# Mutating an antibody Fv against a heavy-metal-associated domain

The target, a heavy-metal-associated domain-containing protein from Halarchaeum: MSYTSSRDDAAYERFELSVAGLEAAEESRVAQRVERAPGVREVRPDAAAGVVTLVAEGEVAVGDAEWILETAGYPVE

The starting antibody Fv: VH: QVQLVQSGAEVKKPGSSVKVSCKASGYTLTNFYVNWVRQAPGQGLEWIGQIDLDDGETNYNAKFQGRVTITVDKSTTTAYMELSSLRSEDTAVYFCAGMYWGRLSRALSYWGQGTTVTVSS VL: DIQMTQSPSSLSASVGDRVTITCKASQDIDGYLAWYQQKPGKAPKFLIYYADDLVWGVPDRFSGSGSGTDFTLTISSLQPEDFATYFCQQYYTLPTTFGQGTKLEIK

Predicted starting complex, target first:
Amino acid sequence: MSYTSSRDDAAYERFELSVAGLEAAEESRVAQRVERAPGVREVRPDAAAGVVTLVAEGEVAVGDAEWILETAGYPVE
Amino acid sequence: QVQLVQSGAEVKKPGSSVKVSCKASGYTLTNFYVNWVRQAPGQGLEWIGQIDLDDGETNYNAKFQGRVTITVDKSTTTAYMELSSLRSEDTAVYFCAGMYWGRLSRALSYWGQGTTVTVSS
Amino acid sequence: DIQMTQSPSSLSASVGDRVTITCKASQDIDGYLAWYQQKPGKAPKFLIYYADDLVWGVPDRFSGSGSGTDFTLTISSLQPEDFATYFCQQYYTLPTTFGQGTKLEIK
């Protein structure tokens, strides 16, 4: 399991989540579910790369995003 | 997937203690908590307390503080709940339930099968 | 502590009926409310989180609504397997607390 943190503004940090088995047809639905997490925004799924990138205000918000992905059947690696 | 497996049923006398175990497996994120919730016959659910499996930090329902101790064995990812000075009204099914410490993921998502504790004289 | 009050305590309904169960919090919990289904002798089954987000794999006939203090669980077309007791839970603050339950009986 892995994710990567990067910055794209002062209040939030950028994260990259490795997601097994994400289908291109599911990208919009996955992003919609993950964006509902408080403190998460700019969710960008990339099924071809097997990642979901997002901007989040800290580890708690990222944890919610990861949890949503796992409950949706796309466990974070 | 997350699985929580509990120890078997217990029959206890008033005044004694019971220690129930909950082995957690399959969780992949940090800040995973095990909660203890009980259900007396024909009654609703009552939260007892919780423990962080990583650092052992606990929170207790004040109603049980002084009688309950929740611990973790990190090497086996097993949480324990010990309830002392048992009374007949402590007869219940005791569940462990798992959650993460997110704003959304603090809902009790994962449940053990329950452990029946019977307190009788 | 935040008290959760469910209504009704029990109800009977027929297959195909629309069923509504309510849960009221004693203070504002935003949307930090979950719904559970429990069948006799079983652990609760997680249905809904954050008031209206359906857990993956739960049938679409289940839905949740509400915010603040007033919340609703709806089953749009009752099925025989929906016979159970339903609980709400607030997870806004500790101690986390549950409603007293609503027993749903199938006619």

Binder residues carry H: (heavy) or L: (light), numbered sequentially along each chain; target residues have no prefix. Nothing is measured in a lab: every structure and every verdict is computed.

The site is mostly helical. At the start, W67 lies against H:L29, H:Y100, H:L104, H:S105, L:F46 and L:Y49. The CDR-H3 backbone hydrogen-bonds to D64, while CDR-L2 meets R29, R33 and R36. Each round mutates the working design, the best so far.

## Round 1: H:T28R+H:V34I

Predicted binding improves under H:T28R+H:V34I. In CDR-H1, H:T28 hydrogen-bonds to E70; the longer, positive arginine instead forms a salt bridge with E66 and hydrogen-bonds to the G63 backbone. H:Y110 picks up E70. H:34 makes no steady contact either way, so charge pairing is a plausible but unisolated cause. Both mutations are kept.

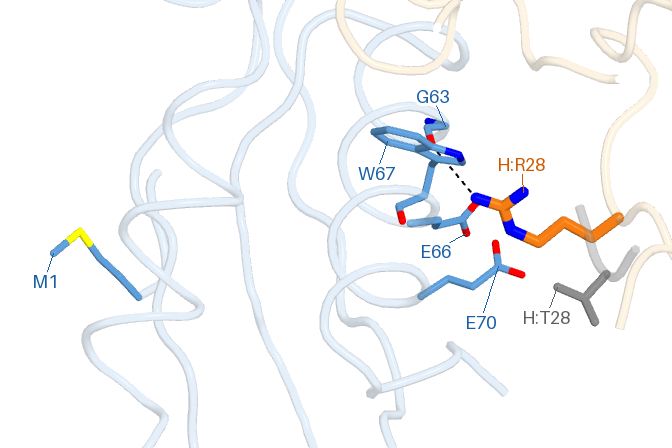
H:T28R near G63, E66 and E70, with the old side chain gray, the new one orange and target residues blue. Here and below, any dashes link polar atoms that lie close in one sampled model; the discussion ignores those that don't recur across predictions.

## Round 2: L:Y49E

Next to the working design, the L:Y49E variant is predicted to bind far worse. This framework tyrosine packs on W67, and with glutamate the complex cannot be placed reliably. A charged group probably replaces an aromatic face poorly. The tyrosine stays.

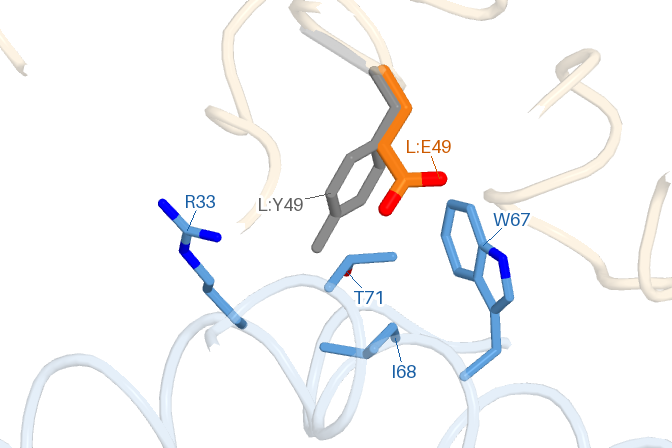
L:Y49E laid onto the earlier design's pose, near R33, W67 and I68.

## Round 3: H:Y110N

The binder carrying H:Y110N shows a large loss of predicted affinity. The CDR-H3 tyrosine hydrogen-bonds to E70, whereas asparagine, perhaps too short, holds no steady contact. Neighbouring H:S109 also loses its hydrogen bond to W67. The mutation is dropped.

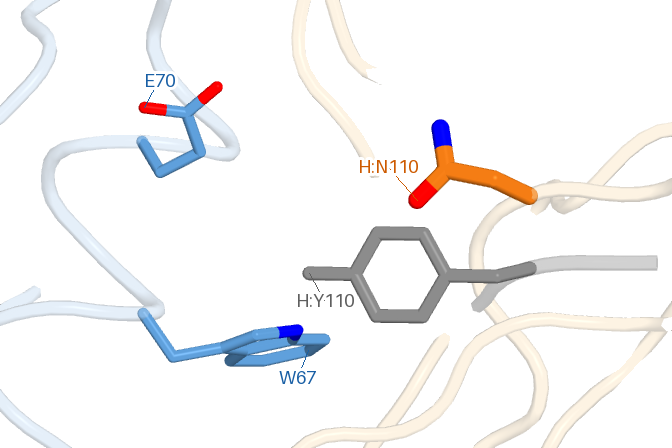
H:Y110N with W67 and E70.

## Round 4: L:Y49L

L:Y49L gives a much weaker predicted binder than the working design. Leucine is hydrophobic, yet it too leaves the binding geometry uncertain. Packing on W67 apparently takes more than a nonpolar side chain, perhaps a flat ring, so tyrosine remains.

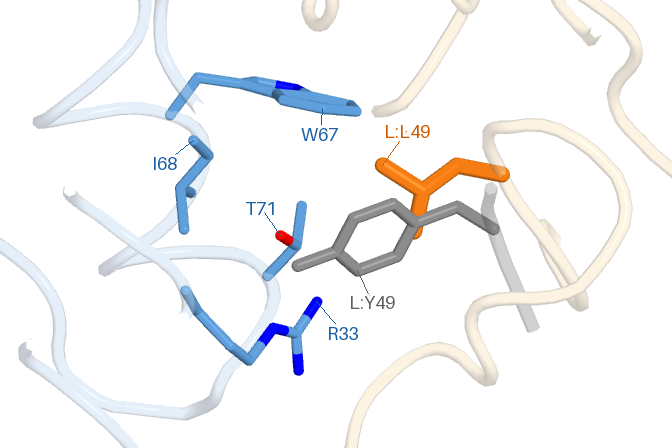
L:Y49L with R33, W67 and I68.

## Round 5: H:G102W

H:G102W is a predicted gain for binding. The CDR-H3 glycine only grazes V60 and D64, while tryptophan rests on V60, G63 and W67. Because G63 has no side chain, it probably leaves room for a broad ring against the helix. Although H:R28 loses its packing on E66, the mutation joins the working design.

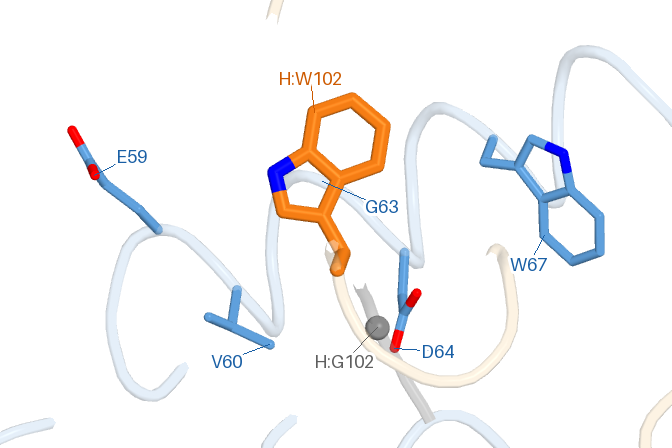
H:G102W with V60, G63, D64 and W67.

## Round 6: H:W102R

Per the model, H:W102R probably impairs recognition severely. The packing on V60, G63 and W67 gives way to no dependable arrangement. Despite the acids nearby, this spot seems to favor a ring over a positive charge. Tryptophan stays.

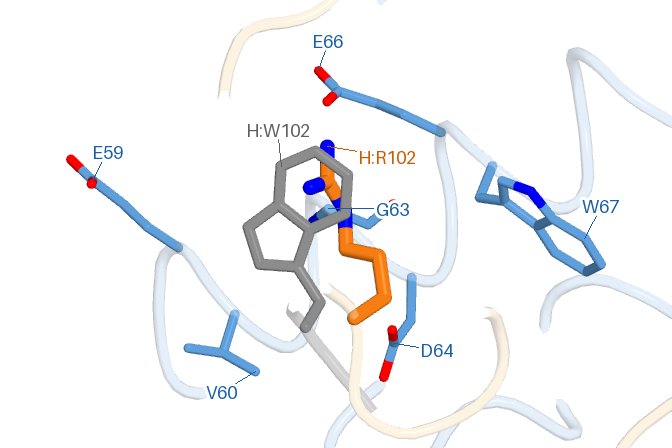
H:W102R with E59, V60, G63, D64 and W67.

## Round 7: L:Y49I+L:Y50M

Predicted binding is badly impaired under L:Y49I+L:Y50M. L:Y49 now packs on W67 and I68, but isoleucine reaches only W67. In CDR-L2, L:Y50 brushes R36 and P38, and methionine only R36. The result fits a need for a ring at L:49, though either mutation could contribute. Neither is kept.

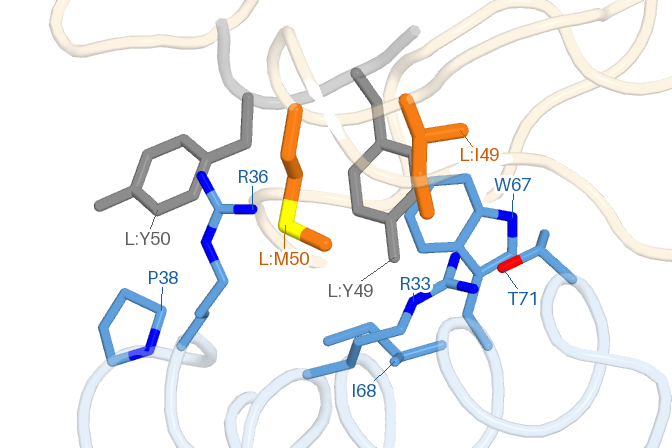
L:Y49I+L:Y50M with R36, P38, W67 and I68.

## Round 8: H:S105T+L:V55I

The H:S105T+L:V55I variant is expected to bind worse than the working design. Threonine retains the packing of H:S105 on W67 but loses its backbone hydrogen bond to D64. L:V55 skims T71, whereas isoleucine packs on W67. The lost bond may outweigh the added packing, and the pair is discarded.

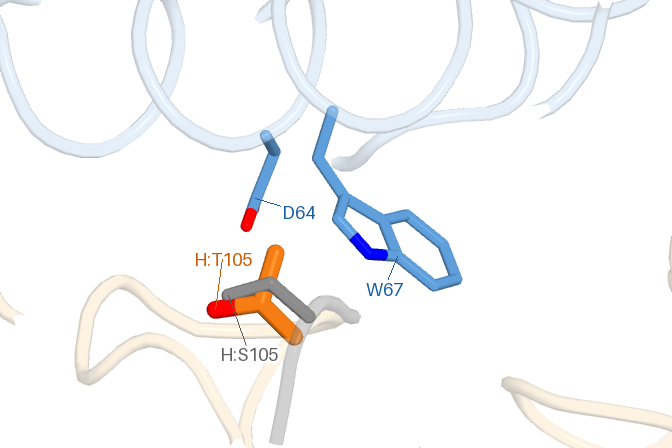
H:S105T with D64 and W67.

## Round 9: H:Y110V+L:W56T

With H:Y110V+L:W56T, the binder shows a loss of predicted affinity. H:Y110 by now only grazes W67 and E70, and valine makes no lasting contact. In CDR-L2, L:W56 packs on A72 and G73 and bonds backbone to backbone with T71. Threonine still hydrogen-bonds to the T71 backbone and touches A72, but loses G73. Either missing ring could matter, and both are retained.

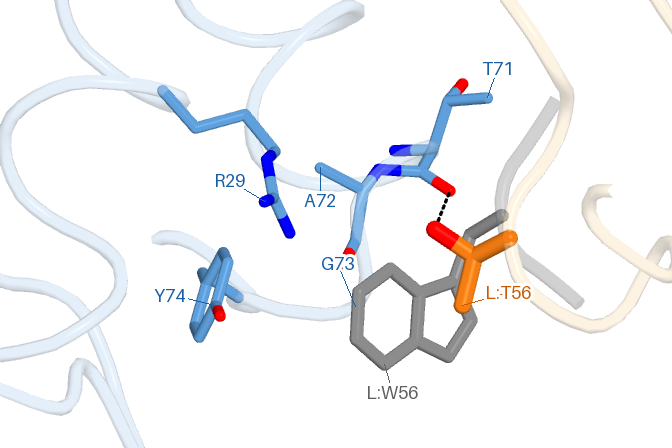
L:W56T with T71, A72 and G73.

## Round 10: H:S105N

H:S105N yields a far weaker binder in the prediction. Serine lies against W67 while its backbone bonds to D64; with asparagine, no reliable complex emerges. Together with round 8, this suggests a tight space that suits a small residue. Serine stays.

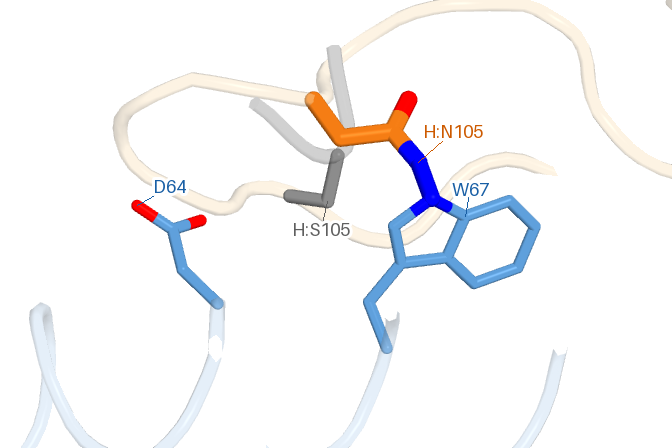
H:S105N with D64 and W67.

## Round 11: L:D52E

L:D52E is a computed gain for binding. The CDR-L2 aspartate already forms a salt bridge with R36. Glutamate keeps it and also packs against the arginine, plausibly thanks to its extra methylene. L:D53 and L:W56 gain packing on R33. The mutation is carried forward.

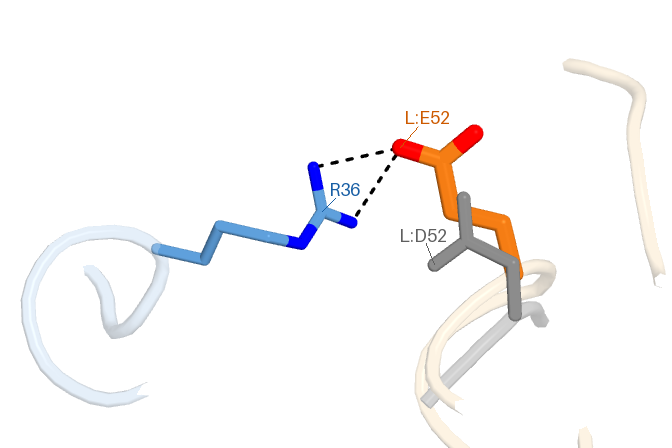
L:D52E with R36.

## Round 12: L:W56E

According to the model, L:W56E probably impairs recognition. Tryptophan here spans R29, R33, T71 and A72. Glutamate forms a salt bridge with R29 but packs only on A72. Broad coverage seems worth more than the new charge pair, so tryptophan remains.

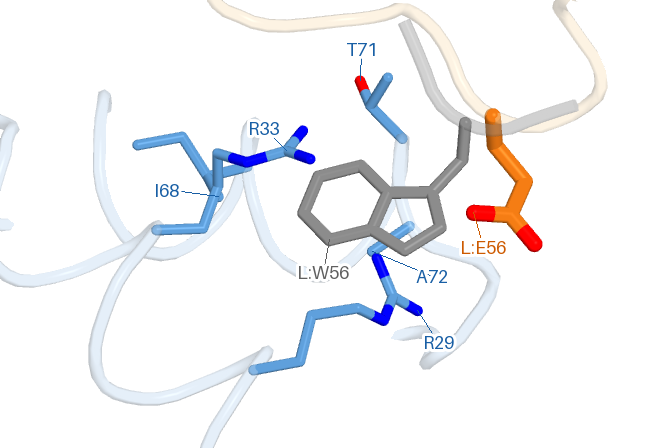
L:W56E with R29, R33, T71 and A72.

## Round 13: H:Y100L+H:L104Y

Modelled binding is severely impaired under H:Y100L+H:L104Y. In CDR-H3, H:Y100 packs on W67, while H:L104 fits among A37, P38, D64 and W67 and bonds to D64 through its backbone. The variant has no trustworthy placement. Losing one ring or crowding in another could each be responsible, and neither mutation is kept.

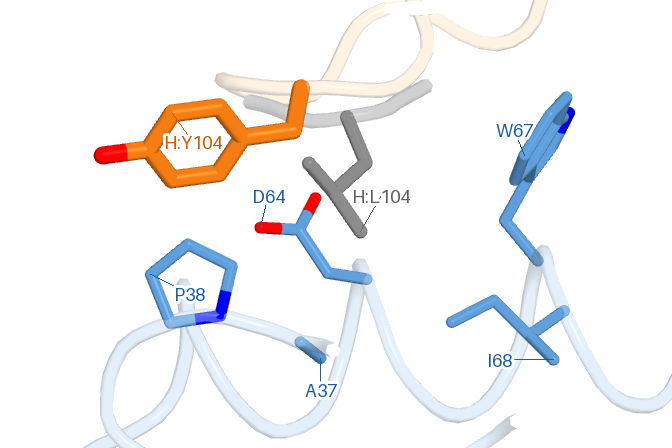
H:L104Y with A37, P38, D64 and W67.

## Round 14: H:L29R+H:W102R

Beside the working design, H:L29R+H:W102R is predicted to bind far worse. In CDR-H1, H:29 trades packing on E66 and W67 for a salt bridge with E66 and a hydrogen bond to the V76 backbone. H:W102 now covers E59, V60, G63 and D64, of which arginine keeps only G63. H:W102R is damaging alone, so the effect of H:L29R is unclear. Both are dropped.

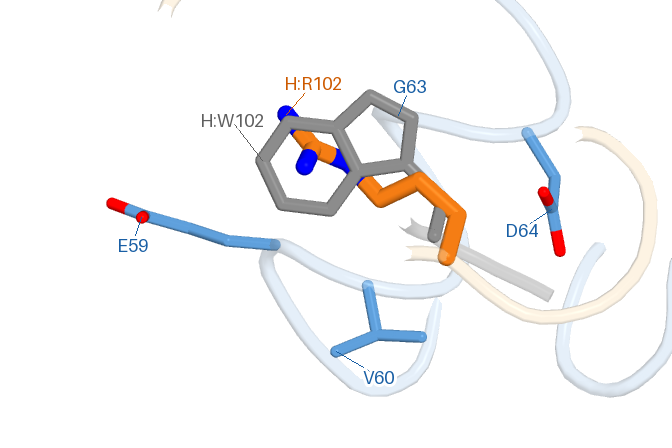
H:W102R with E59, V60, G63 and D64.

## Round 15: H:R103A+H:S109Q

The binder carrying H:R103A+H:S109Q shows essentially no change in predicted affinity. At H:103, alanine loses the packing on V60 but keeps the backbone hydrogen bond to D64. At H:109, glutamine turns a glancing contact with W67 into packing and a hydrogen bond. The arginine side chain may be dispensable, or the two CDR-H3 changes may cancel. The working design stands.

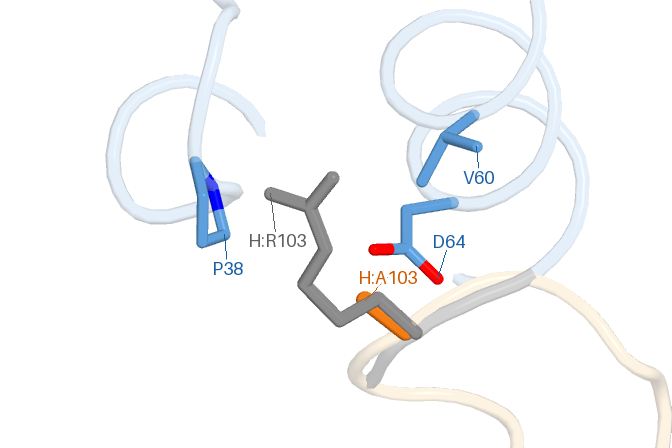
H:R103A with P38, V60 and D64.

## Round 16: H:Y110R+L:Y49R

H:Y110R+L:Y49R makes a much weaker predicted binder. H:Y110 lightly touches W67 and T71, while L:Y49 packs on W67 and hydrogen-bonds to R33. With two arginines, the complex is left unresolved. Repulsion from R33 is conceivable, but both tyrosines also resist uncharged replacements. Both stay.

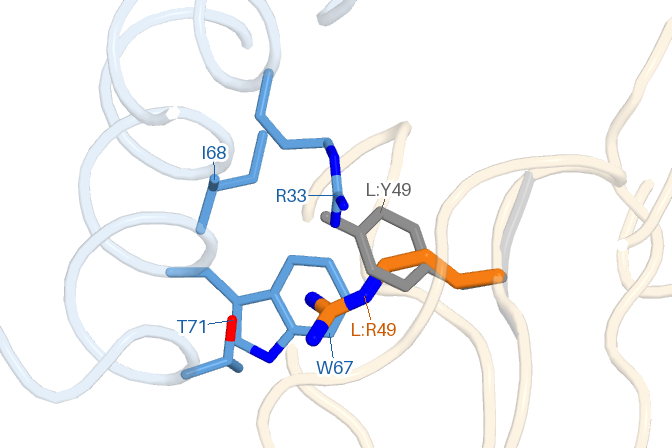
L:Y49R laid onto the earlier design's pose, near R33, W67 and I68.

## Round 17: L:Y32E

L:Y32E is about neutral for predicted binding. This CDR-L1 tyrosine only skims P38, and glutamate has no steady contact, so the position seems peripheral. H:R103 shifts from V60 to P38 and H:Y110 bonds to E70, without net benefit. The mutation is not adopted.

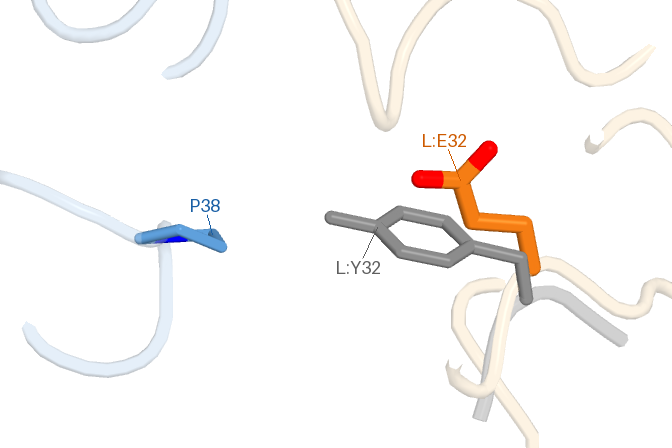
L:Y32E with P38.

## Round 18: L:Y50N+L:D53E

Per the model, L:Y50N+L:D53E probably impairs recognition greatly. L:Y50 now packs on R36 and P38, and asparagine loses both. Glutamate at L:53 preserves the salt bridge with R36 but gives up R33, while L:E52 loses both its bridge and its packing with R36. The pair appears to disrupt the cluster around R36, though the blame cannot be divided. Both are discarded.

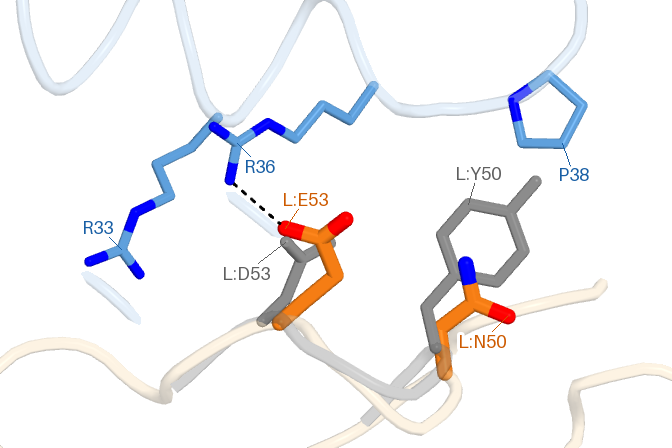
L:Y50N+L:D53E with R33, R36 and P38.

## The final design

The best design carries H:T28R+H:V34I+H:G102W+L:D52E: VH: QVQLVQSGAEVKKPGSSVKVSCKASGYRLTNFYINWVRQAPGQGLEWIGQIDLDDGETNYNAKFQGRVTITVDKSTTTAYMELSSLRSEDTAVYFCAGMYWWRLSRALSYWGQGTTVTVSS VL: DIQMTQSPSSLSASVGDRVTITCKASQDIDGYLAWYQQKPGKAPKFLIYYAEDLVWGVPDRFSGSGSGTDFTLTISSLQPEDFATYFCQQYYTLPTTFGQGTKLEIK

It is predicted to bind far better than the start, with a confidently modelled interface. Here H:R28 forms its salt bridge with E70, packs on P75 and hydrogen-bonds to the V76 backbone, so its partners vary between models.

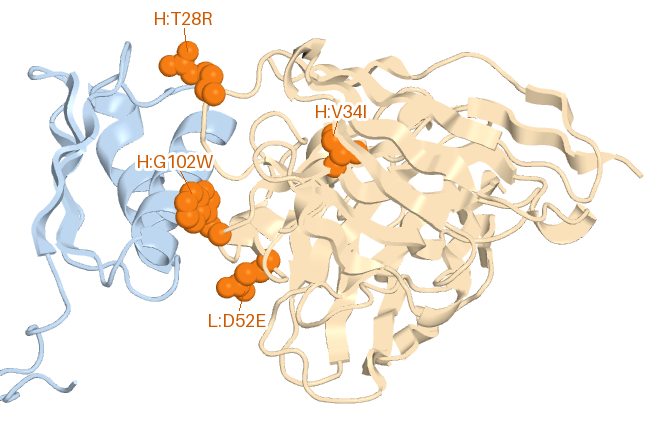
The whole final complex, with the target pale blue, the binder pale orange and side chains that differ from the start as orange spheres.

## What the target wants

The predictions favor enclosing W67 in mostly aromatic and nonpolar side chains: H:L29, H:Y100, H:L104, L:F46 and L:Y49. Every variant replacing L:Y49 fares much worse. H:Y110 also seems worth keeping, although its light contacts do not fully explain why.

D64 is held by the backbone of H:103 to H:105, with small serine preferred at H:105. Tryptophan is favored at H:102, over V60 and G63, and at L:56, between R29 and A72.

Charge pairing suits the flanks: glutamate at L:52 and aspartate at L:53 face R36 beside L:Y50, and arginine at H:28, tested only with H:V34I, faces E66 or E70. L:32 and possibly the H:103 side chain tolerate change.

The predictions argue against enlarging H:105 or trading a well-packed ring for a charge, even when a salt bridge results.